Client: The target is an HPF/RaiA family ribosome-associated protein from unclassified Betaproteobacteria, possibly a single domain: MDRETLEGRIQLELAQLQARFPQVSACRSTLDEWQEDGNSRYALRLDIRWPQHQTLVSGDAKDNPLGALRAALEAAERQLQQEPGVKRGKP

The starting binder is this nanobody, numbered sequentially: QVQLQESGGGLVQAGGSLRLSCAASGNIHRIFVMGWYRQAPGKERELVASISSSGSTNYADSVKGRFTISRDNAKNTVYLQMNSLKPEDTAVYYCAALVLERGGAKTIGEGSYDYWGQGTQVTVSS

Where does it sit?

Consultant: Mainly on the target's strands, with CDR3 running alongside target residues Gln54 to Ser58. All structures and binding outcomes here are computed, not measured. We compare each variant with the working design, the best so far.

Client: Binder Ala105 in CDR3 touches target Val57 and Gln79. Is alanine 105 to histidine worth pursuing?

Consultant: No, predicted binding is worse. The variant has no reliable placement, perhaps because the ring crowds the space between the target's strand and helix.

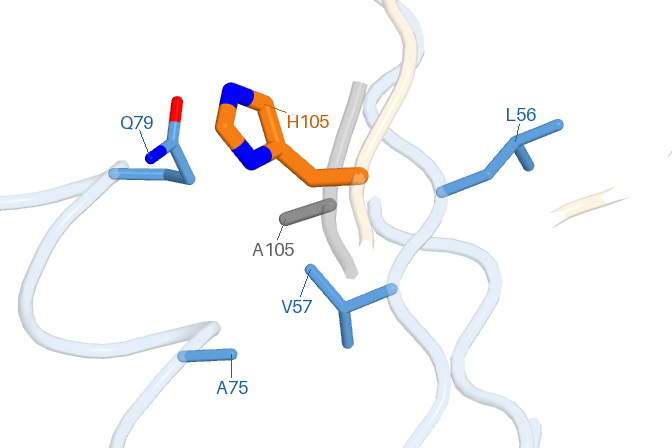
Alanine 105 to histidine near target Val57 and Gln79, with the old side chain gray, the new one orange and target residues blue. Each close-up shows one of several predicted models, with close polar atoms joined by dashes; the description keeps to bonds found in a majority of the models.

Client: In CDR1, Phe32 rests against target Arg45, Leu56 and Val57. Does phenylalanine 32 to tryptophan leave binding unchanged?

Consultant: No, predicted binding goes down. Its position on the target becomes uncertain; the larger ring may not fit.

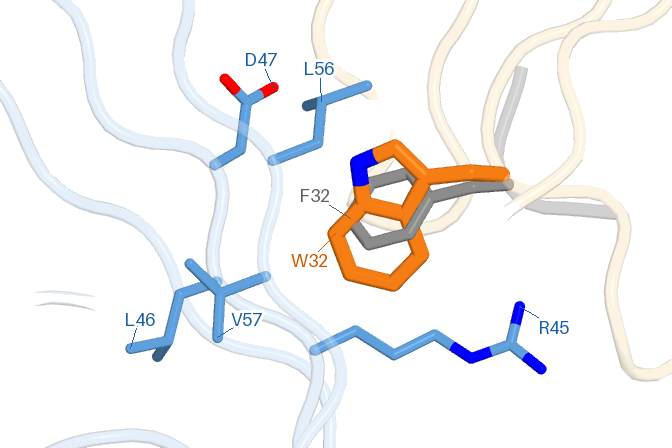
Phenylalanine 32 to tryptophan near target Arg45, Leu56 and Val57.

Client: CDR3's Leu100 contacts target Leu56, Val57 and Ser58. Is leucine 100 to phenylalanine neutral?

Consultant: No, it's predicted to be beneficial and enters the working design. The ring lies against target Leu56 and Ser58, plausibly covering the strand better. Binder Arg30 also replaces Arg102 as the salt-bridge partner of target Glu36, and pairs with target Asp60.

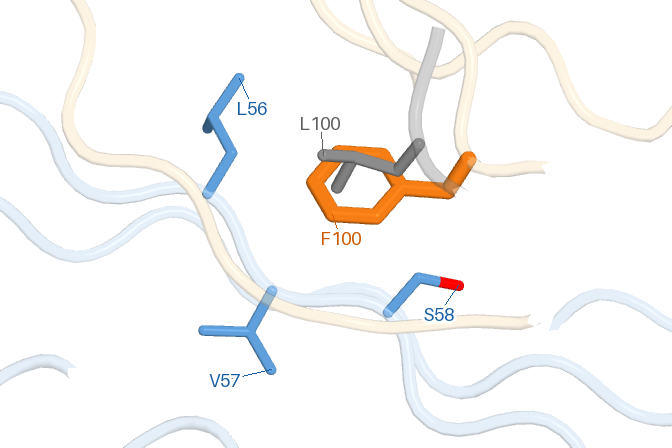
Leucine 100 to phenylalanine near target Leu56, Val57 and Ser58.

Client: Lys106 in CDR3 hydrogen-bonds to target Leu56, backbone to backbone. Is lysine 106 to asparagine worth pursuing?

Consultant: No, predicted binding is far worse, with no dependable docking. A backbone contact alone doesn't explain why the side chain matters.

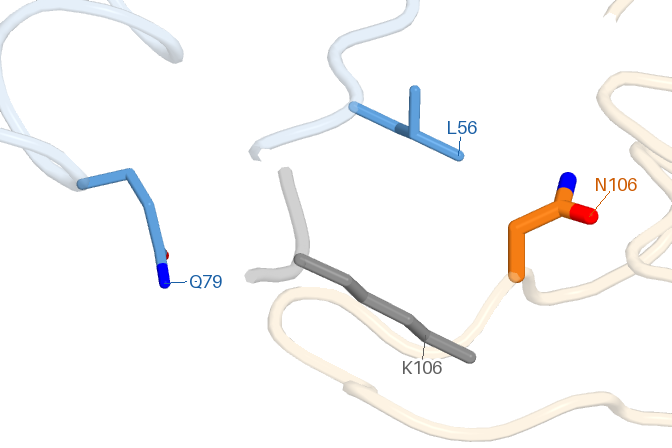
Lysine 106 to asparagine, laid onto the earlier pose, near target Leu56 and Gln79.

Client: CDR1's Arg30 touches target Trp34 and pairs with Glu36 and Asp60. Does arginine 30 to methionine leave binding unchanged?

Consultant: No, predicted binding drops sharply, and the placement is uncertain. Methionine is long but uncharged, so losing the salt bridges is the likely cause.

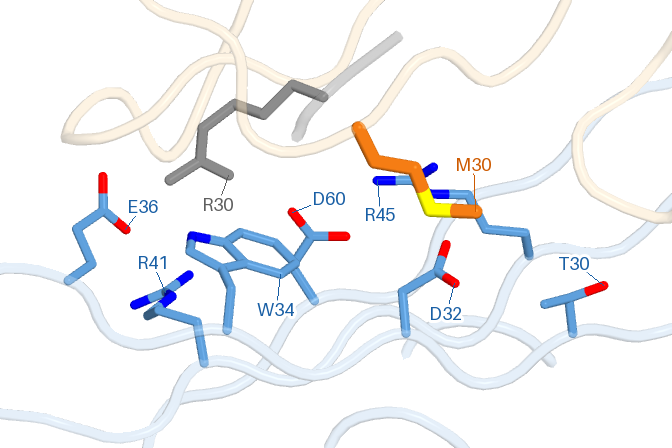
Arginine 30 to methionine, laid onto the earlier pose, near target Trp34, Glu36 and Asp60.

Client: Binder Phe100 covers target Leu56 and Ser58. Is phenylalanine 100 to lysine neutral?

Consultant: No, it's predicted to be highly detrimental. No clear arrangement emerges. A charge probably suits nonpolar Leu56 poorly, especially with the target's positive Arg45 nearby.

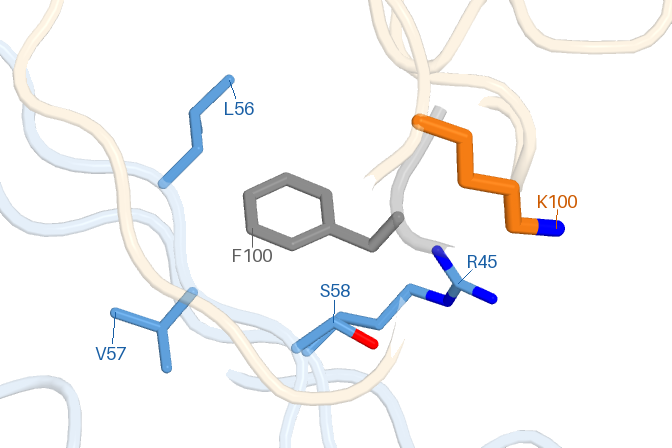
Phenylalanine 100 to lysine near target Arg45, Leu56 and Ser58.

Client: In CDR2, Ser54 only grazes target Arg28, Thr30 and Asp47. Is serine 54 to isoleucine worth pursuing?

Consultant: Yes, it's predicted to bind better, so we keep it. Isoleucine reaches across target Arg28, Ser29, Thr30, Arg45, Leu46 and Asp47. Even polar residues offer carbon surfaces, which the branched side chain probably covers better than serine.

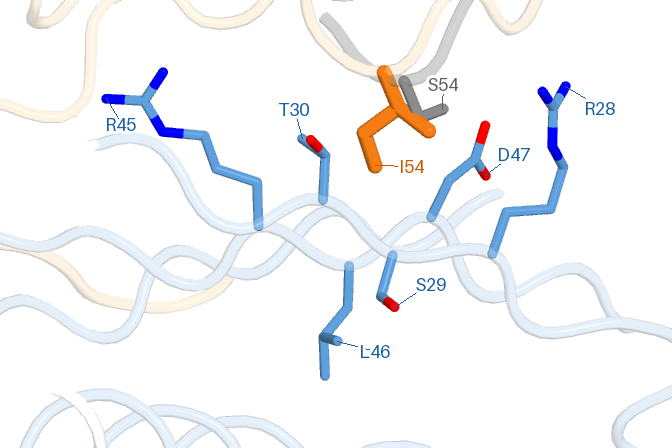
Serine 54 to isoleucine near target Arg28, Thr30, Leu46 and Asp47.

Client: Back to binder Phe100, against target Leu56 and Ser58. Does phenylalanine 100 to tyrosine leave binding unchanged?

Consultant: No, predicted binding falls steeply. Tyrosine hydrogen-bonds to target Arg45 and Ser58 but leaves Leu56. Binder Arg30 loses target Trp34 and cedes Glu36 to binder Arg102. The new bonds apparently don't repay those losses.

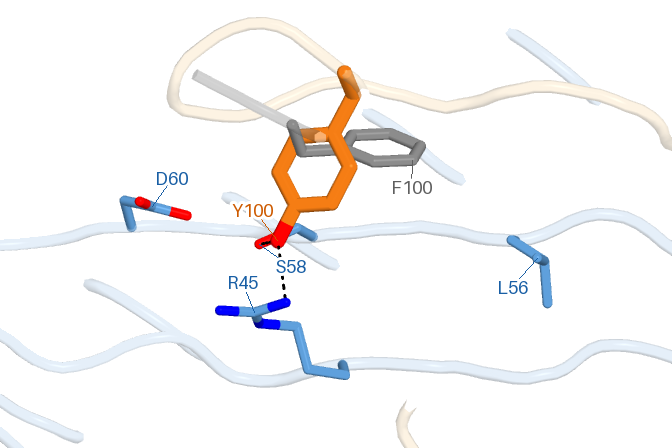
Phenylalanine 100 to tyrosine near target Arg45, Leu56 and Ser58.

Client: CDR3's Gly104 shares a backbone hydrogen bond with target Ser58. Is glycine 104 to leucine neutral?

Consultant: No, it's predicted to be very detrimental, without a trustworthy pose. Glycine's small size or backbone flexibility may be what permits this close approach.

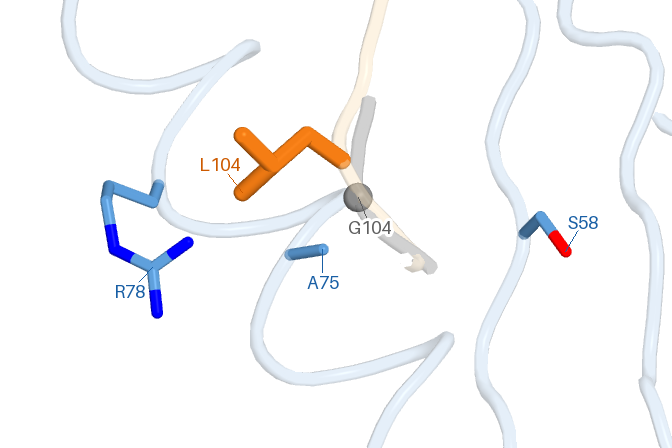
Glycine 104 to leucine near target Ser58, Ala75 and Arg78.

Client: Ser53 in CDR2 brushes target Thr30, Asp32 and Arg45. Is serine 53 to threonine worth pursuing?

Consultant: Yes, predicted binding improves, and it joins the working design. Threonine makes the same light contacts, while binder Ile54 gains a backbone hydrogen bond to target Arg28. The added methyl may steady the loop.

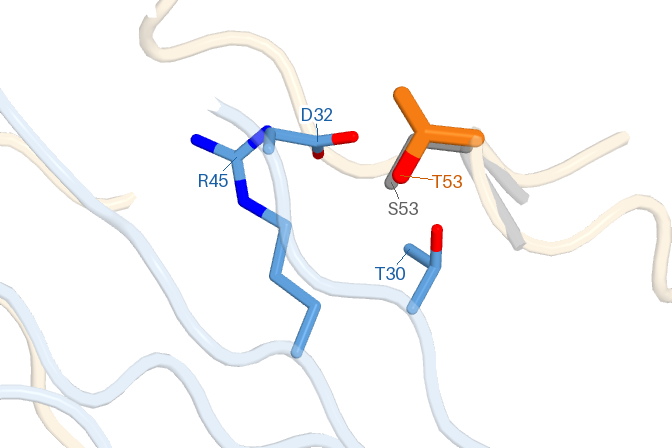
Serine 53 to threonine near target Thr30, Asp32 and Arg45.

Client: Binder Lys106 still bonds to target Leu56's backbone. In this updated design, does lysine 106 to asparagine leave binding unchanged?

Consultant: No, predicted binding again drops sharply. Asparagine keeps that bond and touches target Lys90, but binder Ile54 loses its bond to target Arg28, and binder Thr107 loses its packing against target Glu83. Asparagine may suit this strand-like stretch less well.

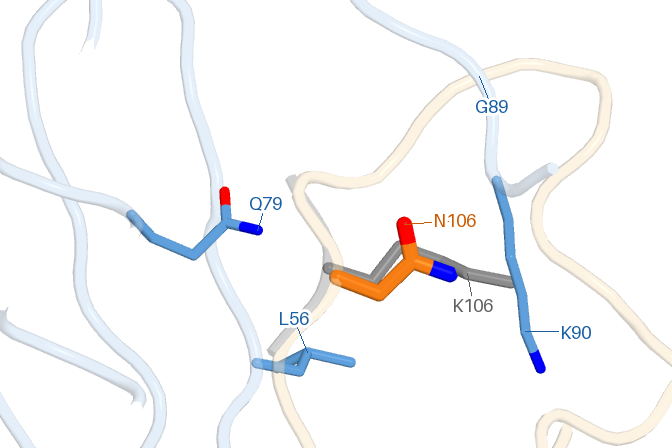
Lysine 106 to asparagine near target Leu56 and Lys90.

Client: CDR2's Asn58 hydrogen-bonds to target Gln54. Is asparagine 58 to histidine neutral?

Consultant: No, it's predicted to be detrimental. Histidine finds no lasting contact, and binder Ile54's bond to target Arg28 disappears. The ring probably can't reproduce the amide's bonding geometry.

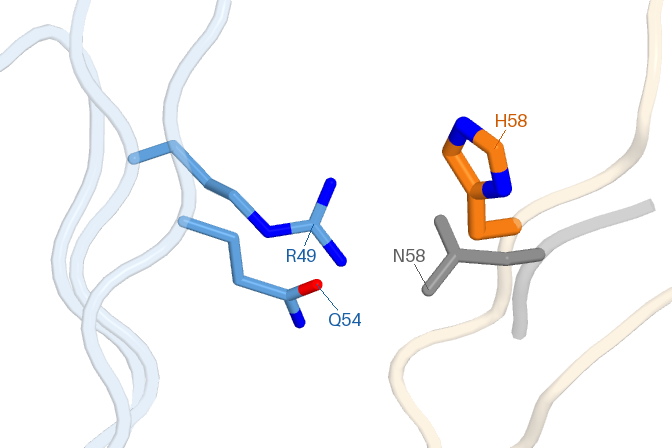
Asparagine 58 to histidine near target Arg49 and Gln54.

Client: Glu110 in CDR3 has no consistent target contact. Is glutamate 110 to tyrosine worth pursuing?

Consultant: No, it's predicted to bind worse. Tyrosine reaches target His53, and binder Val33 meets target Leu56, so the contacts don't explain the decline.

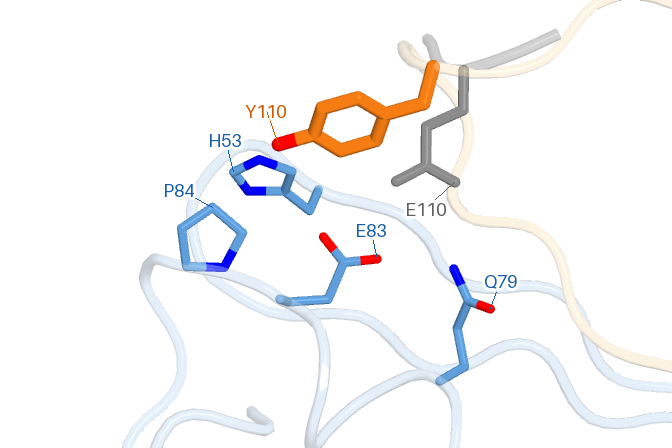
Glutamate 110 to tyrosine near target His53 and Glu83.

Client: CDR3's Ile108 touches target Gln54 and Leu56, with a backbone hydrogen bond to Gln54. Does isoleucine 108 to proline leave binding unchanged?

Consultant: No, predicted binding goes up, and we carry it forward. Proline, lacking a backbone NH, gives up the bond but still touches both residues. Binder Phe32, Leu98 and Phe100 gain contacts with target Leu46, Leu56 and Val57 respectively, while binder Ile54 and Ala105 lose some. Proline may stiffen the loop in a favorable shape.

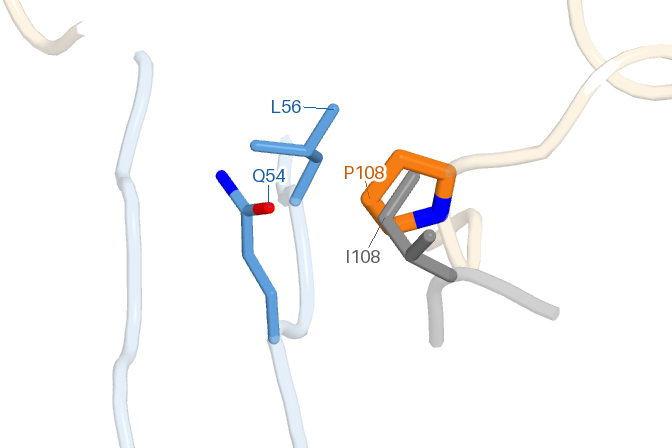
Isoleucine 108 to proline near target Gln54 and Leu56.

Client: In CDR2, Ser56 hydrogen-bonds to target Arg28 and Asp47. Is serine 56 to glutamine neutral?

Consultant: Yes, roughly neutral in the predictions, so serine stays. Glutamine leans on target Arg28 without those bonds, and binder Ile54 and Asn58 lose their bonds to target Arg28 and Gln54. The new packing may compensate.

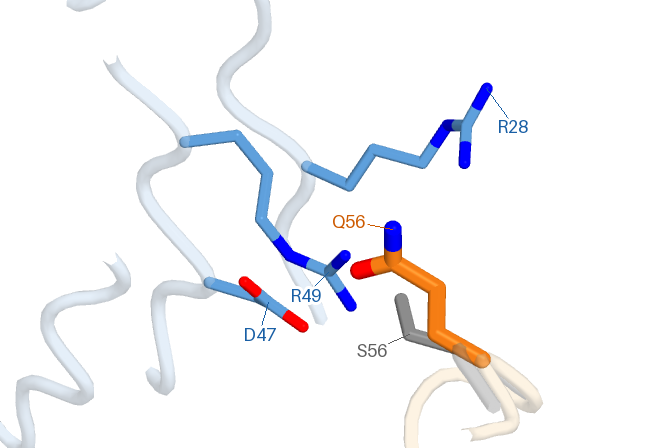
Serine 56 to glutamine near target Arg28 and Asp47.

Client: Binder Arg30 still contacts target Trp34, Glu36 and Asp60. Is arginine 30 to methionine worth pursuing now?

Consultant: No, predicted binding is again far worse, with no credible placement. The intervening swaps don't appear to make the charge dispensable.

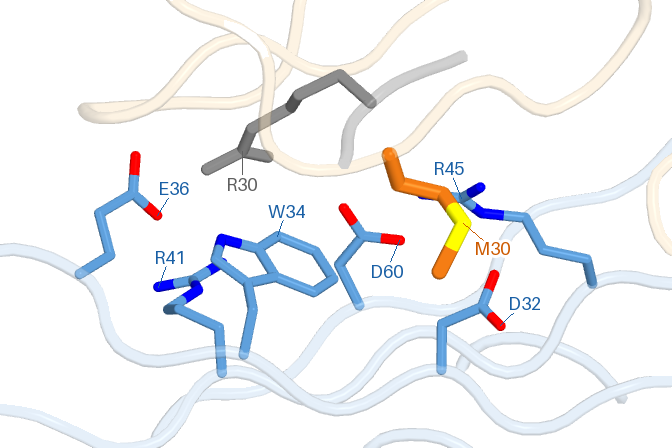
Arginine 30 to methionine, laid onto the earlier pose, near target Trp34, Glu36 and Asp60.

Client: CDR3's Arg102 just skims target Asp60. Does arginine 102 to leucine leave binding unchanged?

Consultant: No, predicted binding falls greatly. The binder docks differently, with leucine against target Arg3, Leu6, Glu7, Ile10 and Leu31. An exposed greasy side chain may favor that competing patch.

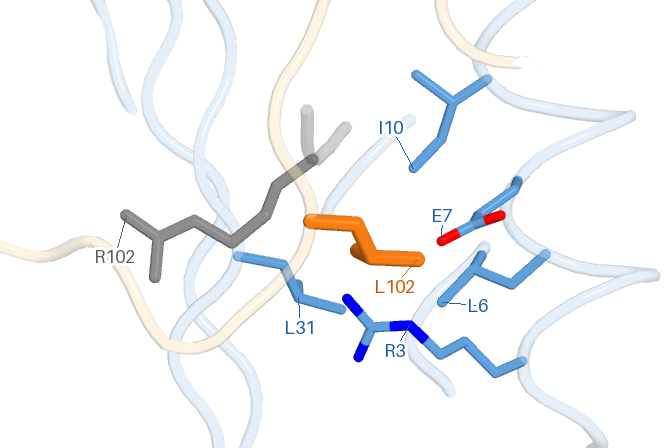
Arginine 102 to leucine near target Arg3, Leu6 and Ile10, with the old binder laid onto the new pose.

Client: Which design comes out best?

Consultant: The one combining Thr53, Ile54, Phe100 and Pro108. It has a confidently modelled interface and is predicted to bind far better than the start: QVQLQESGGGLVQAGGSLRLSCAASGNIHRIFVMGWYRQAPGKERELVASISTIGSTNYADSVKGRFTISRDNAKNTVYLQMNSLKPEDTAVYYCAALVFERGGAKTPGEGSYDYWGQGTQVTVSS

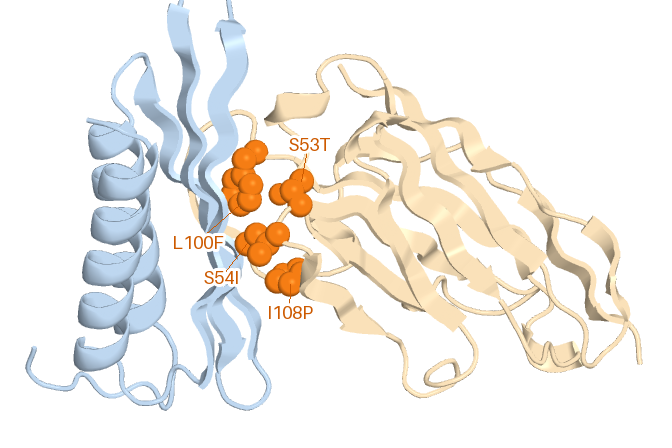
The final complex, target pale blue and binder pale orange, with side chains that differ from the start as orange spheres.

Client: What does this target want from a binder?

Consultant: The predictions favor nonpolar cover around target Leu56, supplied by binder Phe32, Leu98, Phe100 and Pro108. They favor backbone pairing with that strand through binder Gly104 and Lys106, with a small Ala105 between them. Binder Arg30 supplies the positive charge for target Glu36 and Asp60. In CDR2, they favor threonine at 53, branched nonpolar isoleucine at 54 and asparagine's amide at 58, while 56 accepts serine or glutamine.

They disfavor extra bulk at binder positions 32, 104 and 105, a charge or hydroxyl at 100, and losing the arginine at 30 or 102. Asparagine at 106 and tyrosine at 110 are also best avoided: an added contact alone doesn't ensure better predicted binding.